The nanobody in this run covered a patch of an ABM domain-containing protein from the SAR202 cluster, where a helical stretch runs beside an exposed β-strand. No binding was measured: every structure and outcome here came from computational prediction.

Target sequence: MAHVLVKFSVESYAKWRPMFNANESFRAQAGCQSAQVFRDGNNPFEILVLFEWDELENARKFSTSPELKAAMEESGVKGEAQFNFLHEV

Starting nanobody: QVQLQESGGGLVQAGGSLRLSCAASGTIYRINTMGWYRQAPGKEREFVATITSGGITNYADSVKGRFTISRDNAKNTVYLQMNSLKPEDTAVYYCAVNLRISSSTDRERTYWGQGTQVTVSS

The predicted pose of the binder on its target:
Amino acid sequence: MAHVLVKFSVESYAKWRPMFNANESFRAQAGCQSAQVFRDGNNPFEILVLFEWDELENARKFSTSPELKAAMEESGVKGEAQFNFLHEV
Amino acid sequence: QVQLQESGGGLVQAGGSLRLSCAASGTIYRINTMGWYRQAPGKEREFVATITSGGITNYADSVKGRFTISRDNAKNTVYLQMNSLKPEDTAVYYCAVNLRISSSTDRERTYWGQGTQVTVSS
Repeated sequence: MAHVLVKFSVESYAKWRPMFNANESFRAQAGCQSAQVFRDGNNPFEILVLFEWDELENARKFSTSPELKAAMEESGVKGEAQFNFLHEV
Repeated sequence: QVQLQESGGGLVQAGGSLRLSCAASGTIYRINTMGWYRQAPGKEREFVATITSGGITNYADSVKGRFTISRDNAKNTVYLQMNSLKPEDTAVYYCAVNLRISSSTDRERTYWGQGTQVTVSS
């Protein structure tokens, strides 16, 4: 089980969240096992998601896909997302 | 704790039909997405169909027009109606349910069934 922590800003949580939910099946098809969503405690426009993936390689492939980039832009993600690909220690 | 109970698999002749069911039970706050995947011997697990809590469906190209996914939210149950079955549909079919177990944590996780065998003879 691999973990990925992603941090990004959104134009609107209310716009972003339904689209995030709607894309769950595409993440699952790619190997995503779980997602936990956080809003920054001081900035409500900053979102962090802790994902679990079956393998880091699958997470890396998904993270660079044109489909994900298009989905992030459509949902109102601003700027670039920060991806941290993690091994549990 | 979450349990998934799959049923409805079996042996059927080509052109026939089967209906799979999968009921989720246990500690469940909200079910988001329910779906079906399959794995044939020697192959990777592949996507078949999903349905969201709002009723939005998605299908693999190989099954469009032949398979229909539906869900009963009151029973936490997802169904797969498989019509016009082909030998290529032979596989173990797995239910997948994405859900939250707690209202206090915004964590969703995908749970998998044990699989049910579908065999389509020519």

Numbering runs sequentially along each chain, without an antibody scheme. At the start, the binder's CDR3 lay along target strand residues Q33 to V37 and reached R17, E24 and E52. Binder T50 and Y37 rested against target S25 and Q29, respectively.

## Mutant 1: T105S+R109N+T110L

In CDR3, T105 grazed target Q36, while R109 lay against S34 and formed a salt bridge with E52. T110 hydrogen-bonded to target E24 and paired backbones with Q33. Once all three were replaced, the predicted interaction was undermined, and no reliable pose emerged. Losing a charge pair and a hydroxyl may have hurt, but neither loss was tested separately.

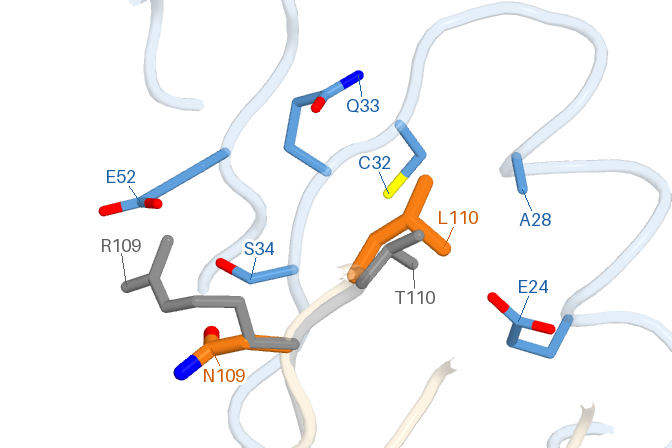
Binder T110L and R109N overlaid on the earlier pose near target E24, Q33, S34 and E52, with old side chains gray, new ones orange and target residues blue. Here and below, any dashes link polar atoms that lie close in one sampled model; the description keeps to bonds found in a majority of the models.

## Mutant 2: E108Q

Binder E108, in CDR3, made a backbone hydrogen bond with target A35. With glutamine there, predicted affinity diminished versus the starting design, and the binder's placement became uncertain. Glutamine can make the same backbone bond, so the missing charge may have mattered.

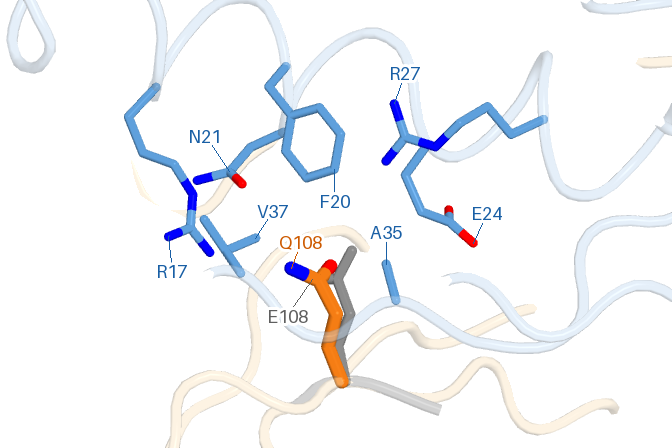
Binder E108Q near target R17, E24, R27 and A35.

## Mutant 3: T33A

Binder T33, in CDR1, only brushed target E24. For the alanine mutant, predicted affinity fell, and the model found no convincing pose. Despite the light contact, a polar group beside that carboxylate may have been useful.

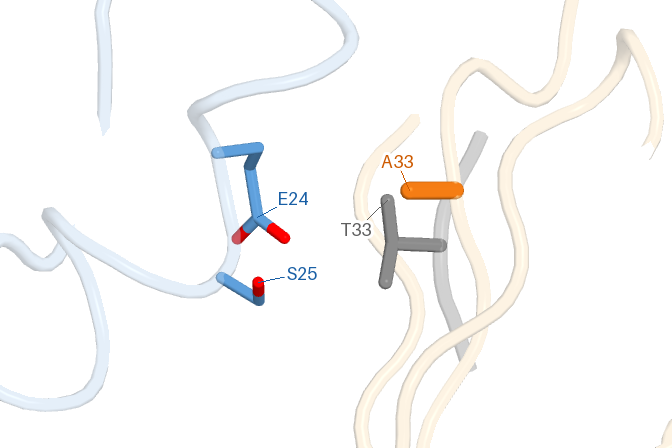
Binder T33A beside target E24 and S25.

## Mutant 4: T33R

The same threonine, at the fringe of target E24, was changed to arginine. What followed was an enhancement of predicted binding. R33 formed a salt bridge with E24, probably because its long, positive side chain could reach the acid. This became the best design so far.

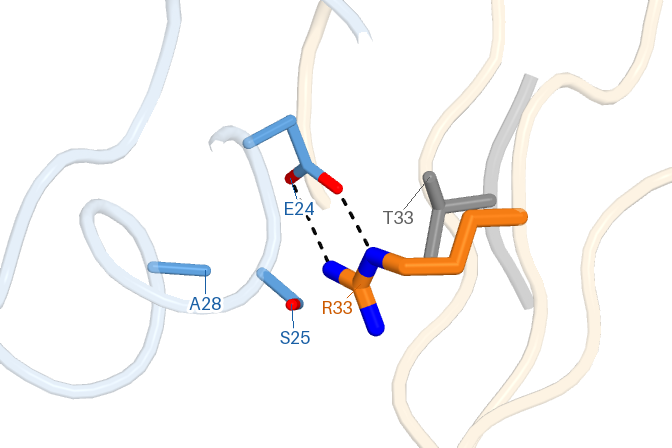
Binder T33R near target E24, S25 and A28.

## Mutant 5: E108Y

In the new best design, binder E108 packed against target A35 and bonded to its backbone. It also formed a salt bridge with target R27, while sitting near the like charge of E24. Once tyrosine replaced it, the modelled interaction was badly undermined, leaving no dependable pose. The lost bridge or added bulk may have outweighed any relief from repulsion in this setting.

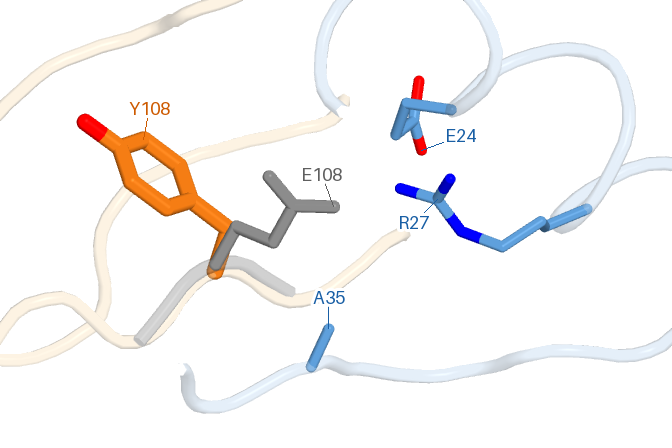
Binder E108Y near target E24, R27 and A35.

## Mutant 6: G54T

Binder G54, in CDR2, had no lasting contact with the target. With threonine, predicted affinity was about that of the best design so far. The new side chain found no partner either, suggesting a position outside the interface, and the replacement was not kept.

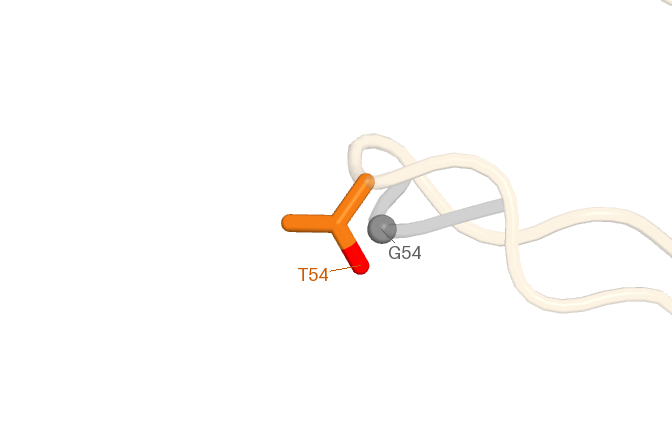
Binder G54T, with no target residue close enough to draw.

## Mutant 7: R33L

Binder R33 held the salt bridge to target E24. For the leucine mutant, predicted affinity fell sharply, and no trustworthy pose remained. Like alanine, leucine offers a carboxylate neither charge nor a hydrogen bond, which likely explains why both fared poorly.

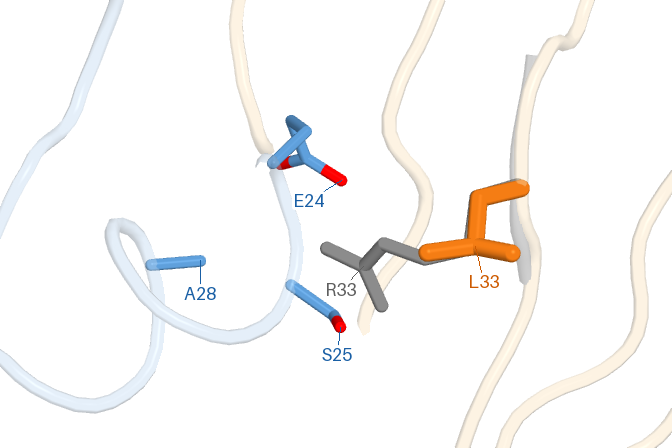
Binder R33L overlaid on the earlier pose near target E24, S25 and A28.

## Mutant 8: N58L

Binder N58, a CDR2 residue without a steady target partner, became leucine. The result was impaired binding in the prediction. L58 did settle against target F26, a reasonable hydrophobic pairing, so the contacts did not explain the decline.

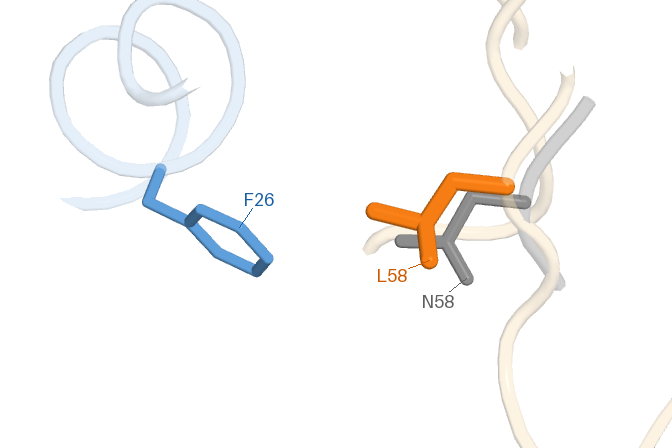
Binder N58L beside target F26.

## Mutant 9: L99A+I101T+E108Y

In CDR3, L99 and I101 made no consistent target contact, while E108 engaged target R27 and A35. Once these replacements were made, the predicted interaction weakened relative to the best design so far.

A99 and T101 stayed clear of the target. Y108 kept the A35 backbone bond without the R27 bridge, and binder R107 gained a hydrogen bond to target S34. The drop was smaller than with E108Y alone, hinting that the surrounding loop affected how tyrosine fitted.

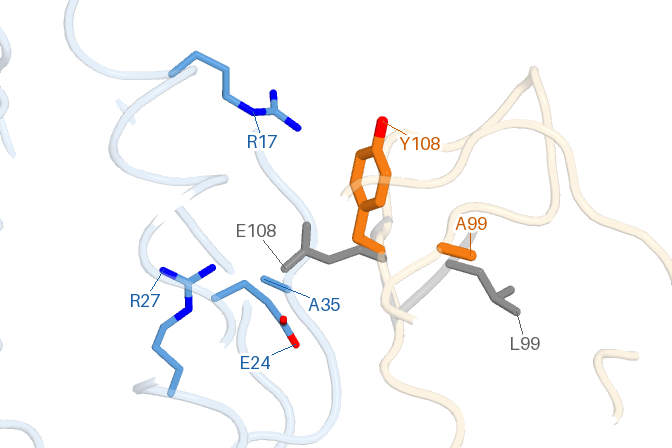
Binder E108Y and L99A, with target R17, E24, R27 and A35.

## Mutant 10: D106W+R107Y+T110E

Binder D106 formed a salt bridge with target R17 and paired backbones with V37. R107 packed against and hydrogen-bonded to target Q36, and T110 bonded to E24 and Q33. Predicted affinity for this mutant was greatly diminished, with no credible pose. Two polar residues had turned aromatic and an acid had arrived near E24, any of which could have been responsible.

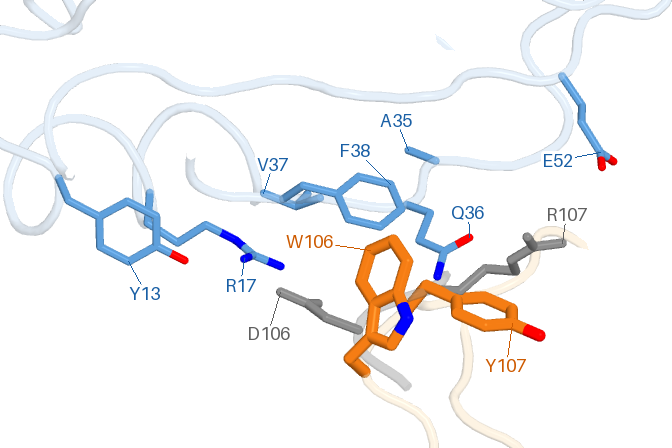
Binder D106W and R107Y overlaid on the earlier pose near target R17, Q36 and V37.

## Mutant 11: R100S

Binder R100 sat in CDR3 without touching the target consistently. For the serine mutant, predicted affinity fell steeply, and the pose became unreliable. Target contacts could not account for this, though the arginine may have supported the loop's shape.

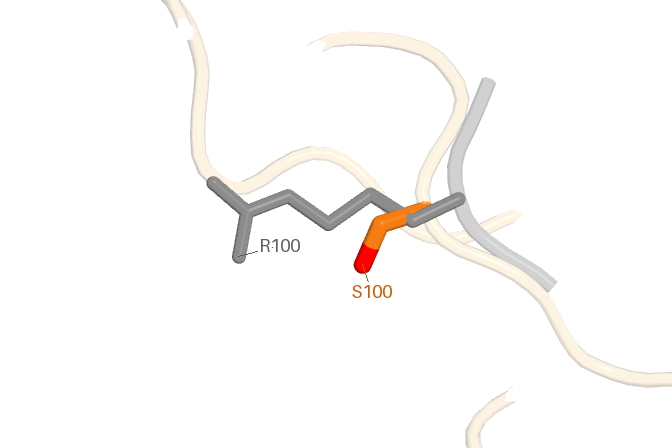
Binder R100S, with no target residue within drawing range.

## Mutant 12: E108N

Binder E108, the partner of target R27 and A35, was changed to asparagine. What followed was weaker predicted binding. N108 preserved the A35 backbone bond but lost the salt bridge and the packing. As with glutamine, a neutral amide seemed an incomplete substitute for the acid.

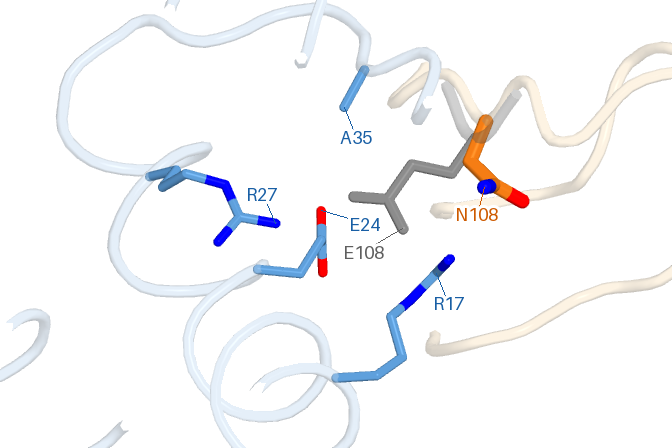
Binder E108N near target R17, E24, R27 and A35.

## Mutant 13: D106R

Binder D106 paired with the charge of target R17 and the backbone of V37. Once it became arginine, the predicted interaction was severely undermined, and the binder could not be placed with confidence. The reversal probably turned attraction to R17 into repulsion.

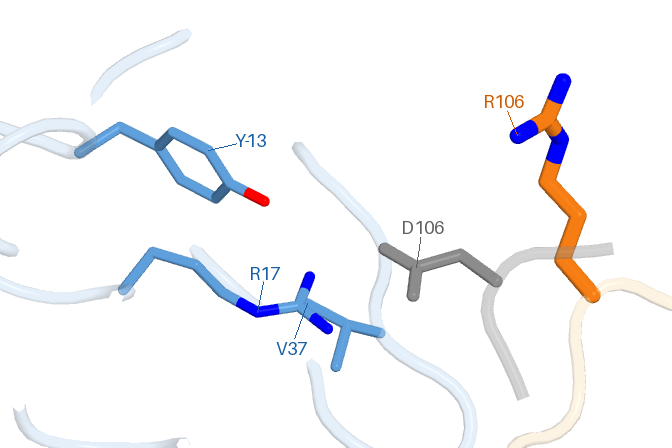
Binder D106R near target Y13, R17 and V37.

## Mutant 14: N98R

Binder N98, early in CDR3, lay against target E24 and hydrogen-bonded to it. With arginine, predicted affinity dropped far below the best design so far, and no clear pose was found. The charge suited E24 in principle, but the side chain was probably too large for this spot.

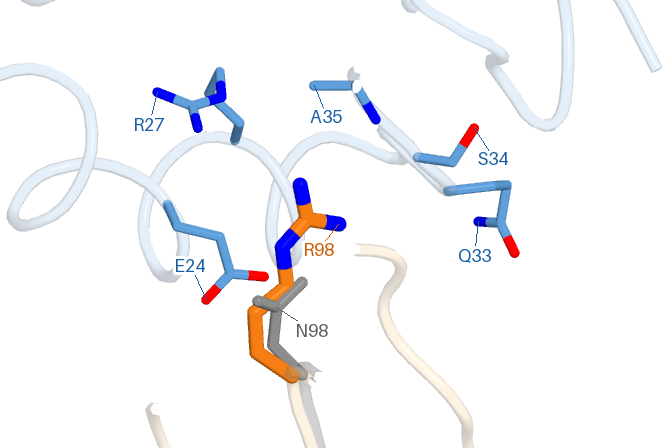
Binder N98R overlaid on the earlier pose near target E24, R27 and Q33 to A35.

## Mutant 15: D106F+R107T+T110I

These binder positions again held the links to target R17 and V37, to Q36, and to E24 and Q33, respectively. For this mutant, predicted affinity fell a long way, and the pose was left unresolved. Individual effects could not be separated, but the largely hydrophobic replacements seemed ill suited to such polar partners.

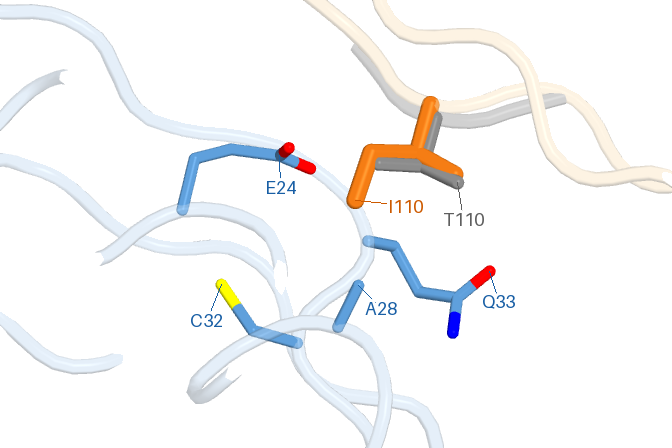
Binder T110I overlaid on the earlier pose near target E24, A28, C32 and Q33.

## Mutant 16: T52S+N58L+E108Y

The binder was changed at T52 and N58, CDR2 residues with no regular target contact, and at E108, which engaged target R27 and A35. The result was enhanced predicted binding, making this the best design so far.

S52 stayed off the target, L58 grazed target S25, and Y108 kept the A35 backbone bond. Elsewhere, binder N32 packed against target N21 and hydrogen-bonded to its backbone, while binder R33 lost its bridge to E24. N58L and E108Y had each done worse alone, and T52S was never isolated, so the credit belongs to the combination, which may have reseated the binder.

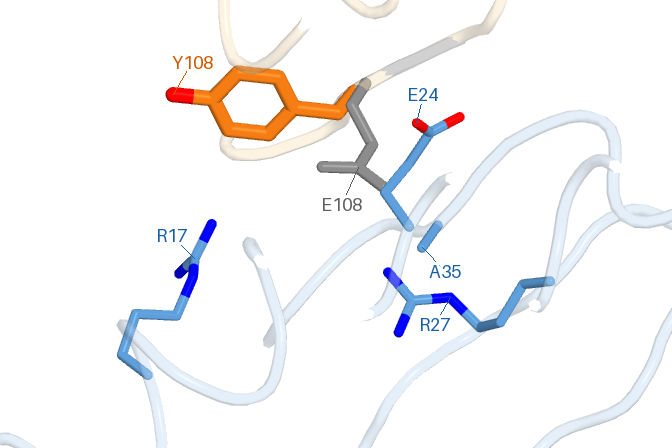
Binder E108Y near target R17, E24, R27 and A35.

## Mutant 17: R33T

Binder R33 now only skimmed target N21, A22, E24 and S25. Once the original threonine was restored, the predicted interaction strengthened, and the replacement was kept. T33 hydrogen-bonded to E24, where at the start it had merely brushed it. The shifted interface apparently suited a short hydroxyl side chain better than an arginine without its salt bridge.

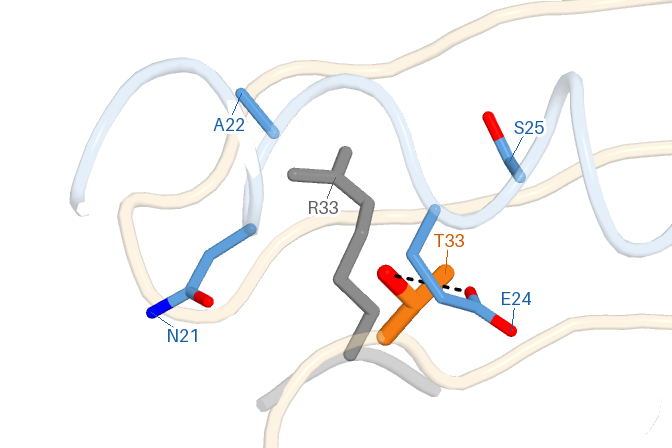
Binder R33T near target N21, A22, E24 and S25.

## What this target wants

Mutant 17 was the best overall, with a confidently modelled interface and predicted binding far better than the start. Its net replacements were T52S+N58L+E108Y.

Final nanobody: QVQLQESGGGLVQAGGSLRLSCAASGTIYRINTMGWYRQAPGKEREFVATISSGGITLYADSVKGRFTISRDNAKNTVYLQMNSLKPEDTAVYYCAVNLRISSSTDRYRTYWGQGTQVTVSS

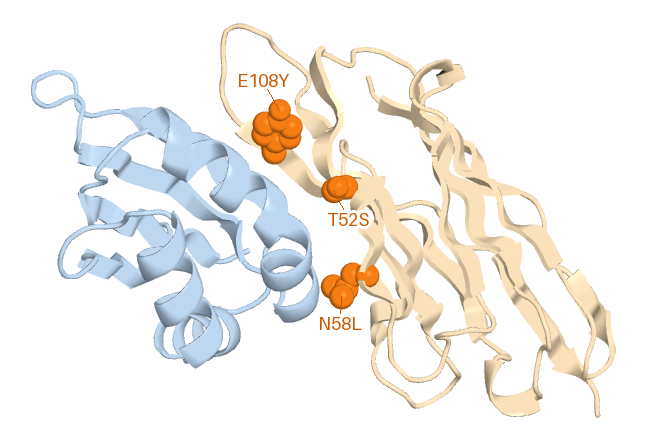
The final complex, with the target pale blue, the binder pale orange and side chains that differ from the start as orange spheres.

The predictions favor a CDR3 that pairs with the target strand, with the backbones of binder 106, 108 and 110 meeting V37, A35 and Q33. The accompanying side chains were polar: D106 for target R17, R107 for Q36 and R109 for E52, although the last two were only tested in combinations.

Around target E24, they favor compact hydrogen-bond donors, namely binder T33, N98 and T110. Arginine at 33 helped while it could form a salt bridge. Along the helix, binder N32 met target N21, T50 met S25, L58 met F26, and framework Y37 and F47 packed against Q29. Glutamate was preferred at 108 over every single replacement tried, and Y108 and L58 paid off only together with S52.

The predictions argue against nonpolar residues at binder 33, arginine at 98 or 106, and hydrophobic rewrites of the strand-pairing segment. They also favor keeping R100, even though it had no steady contact with the target.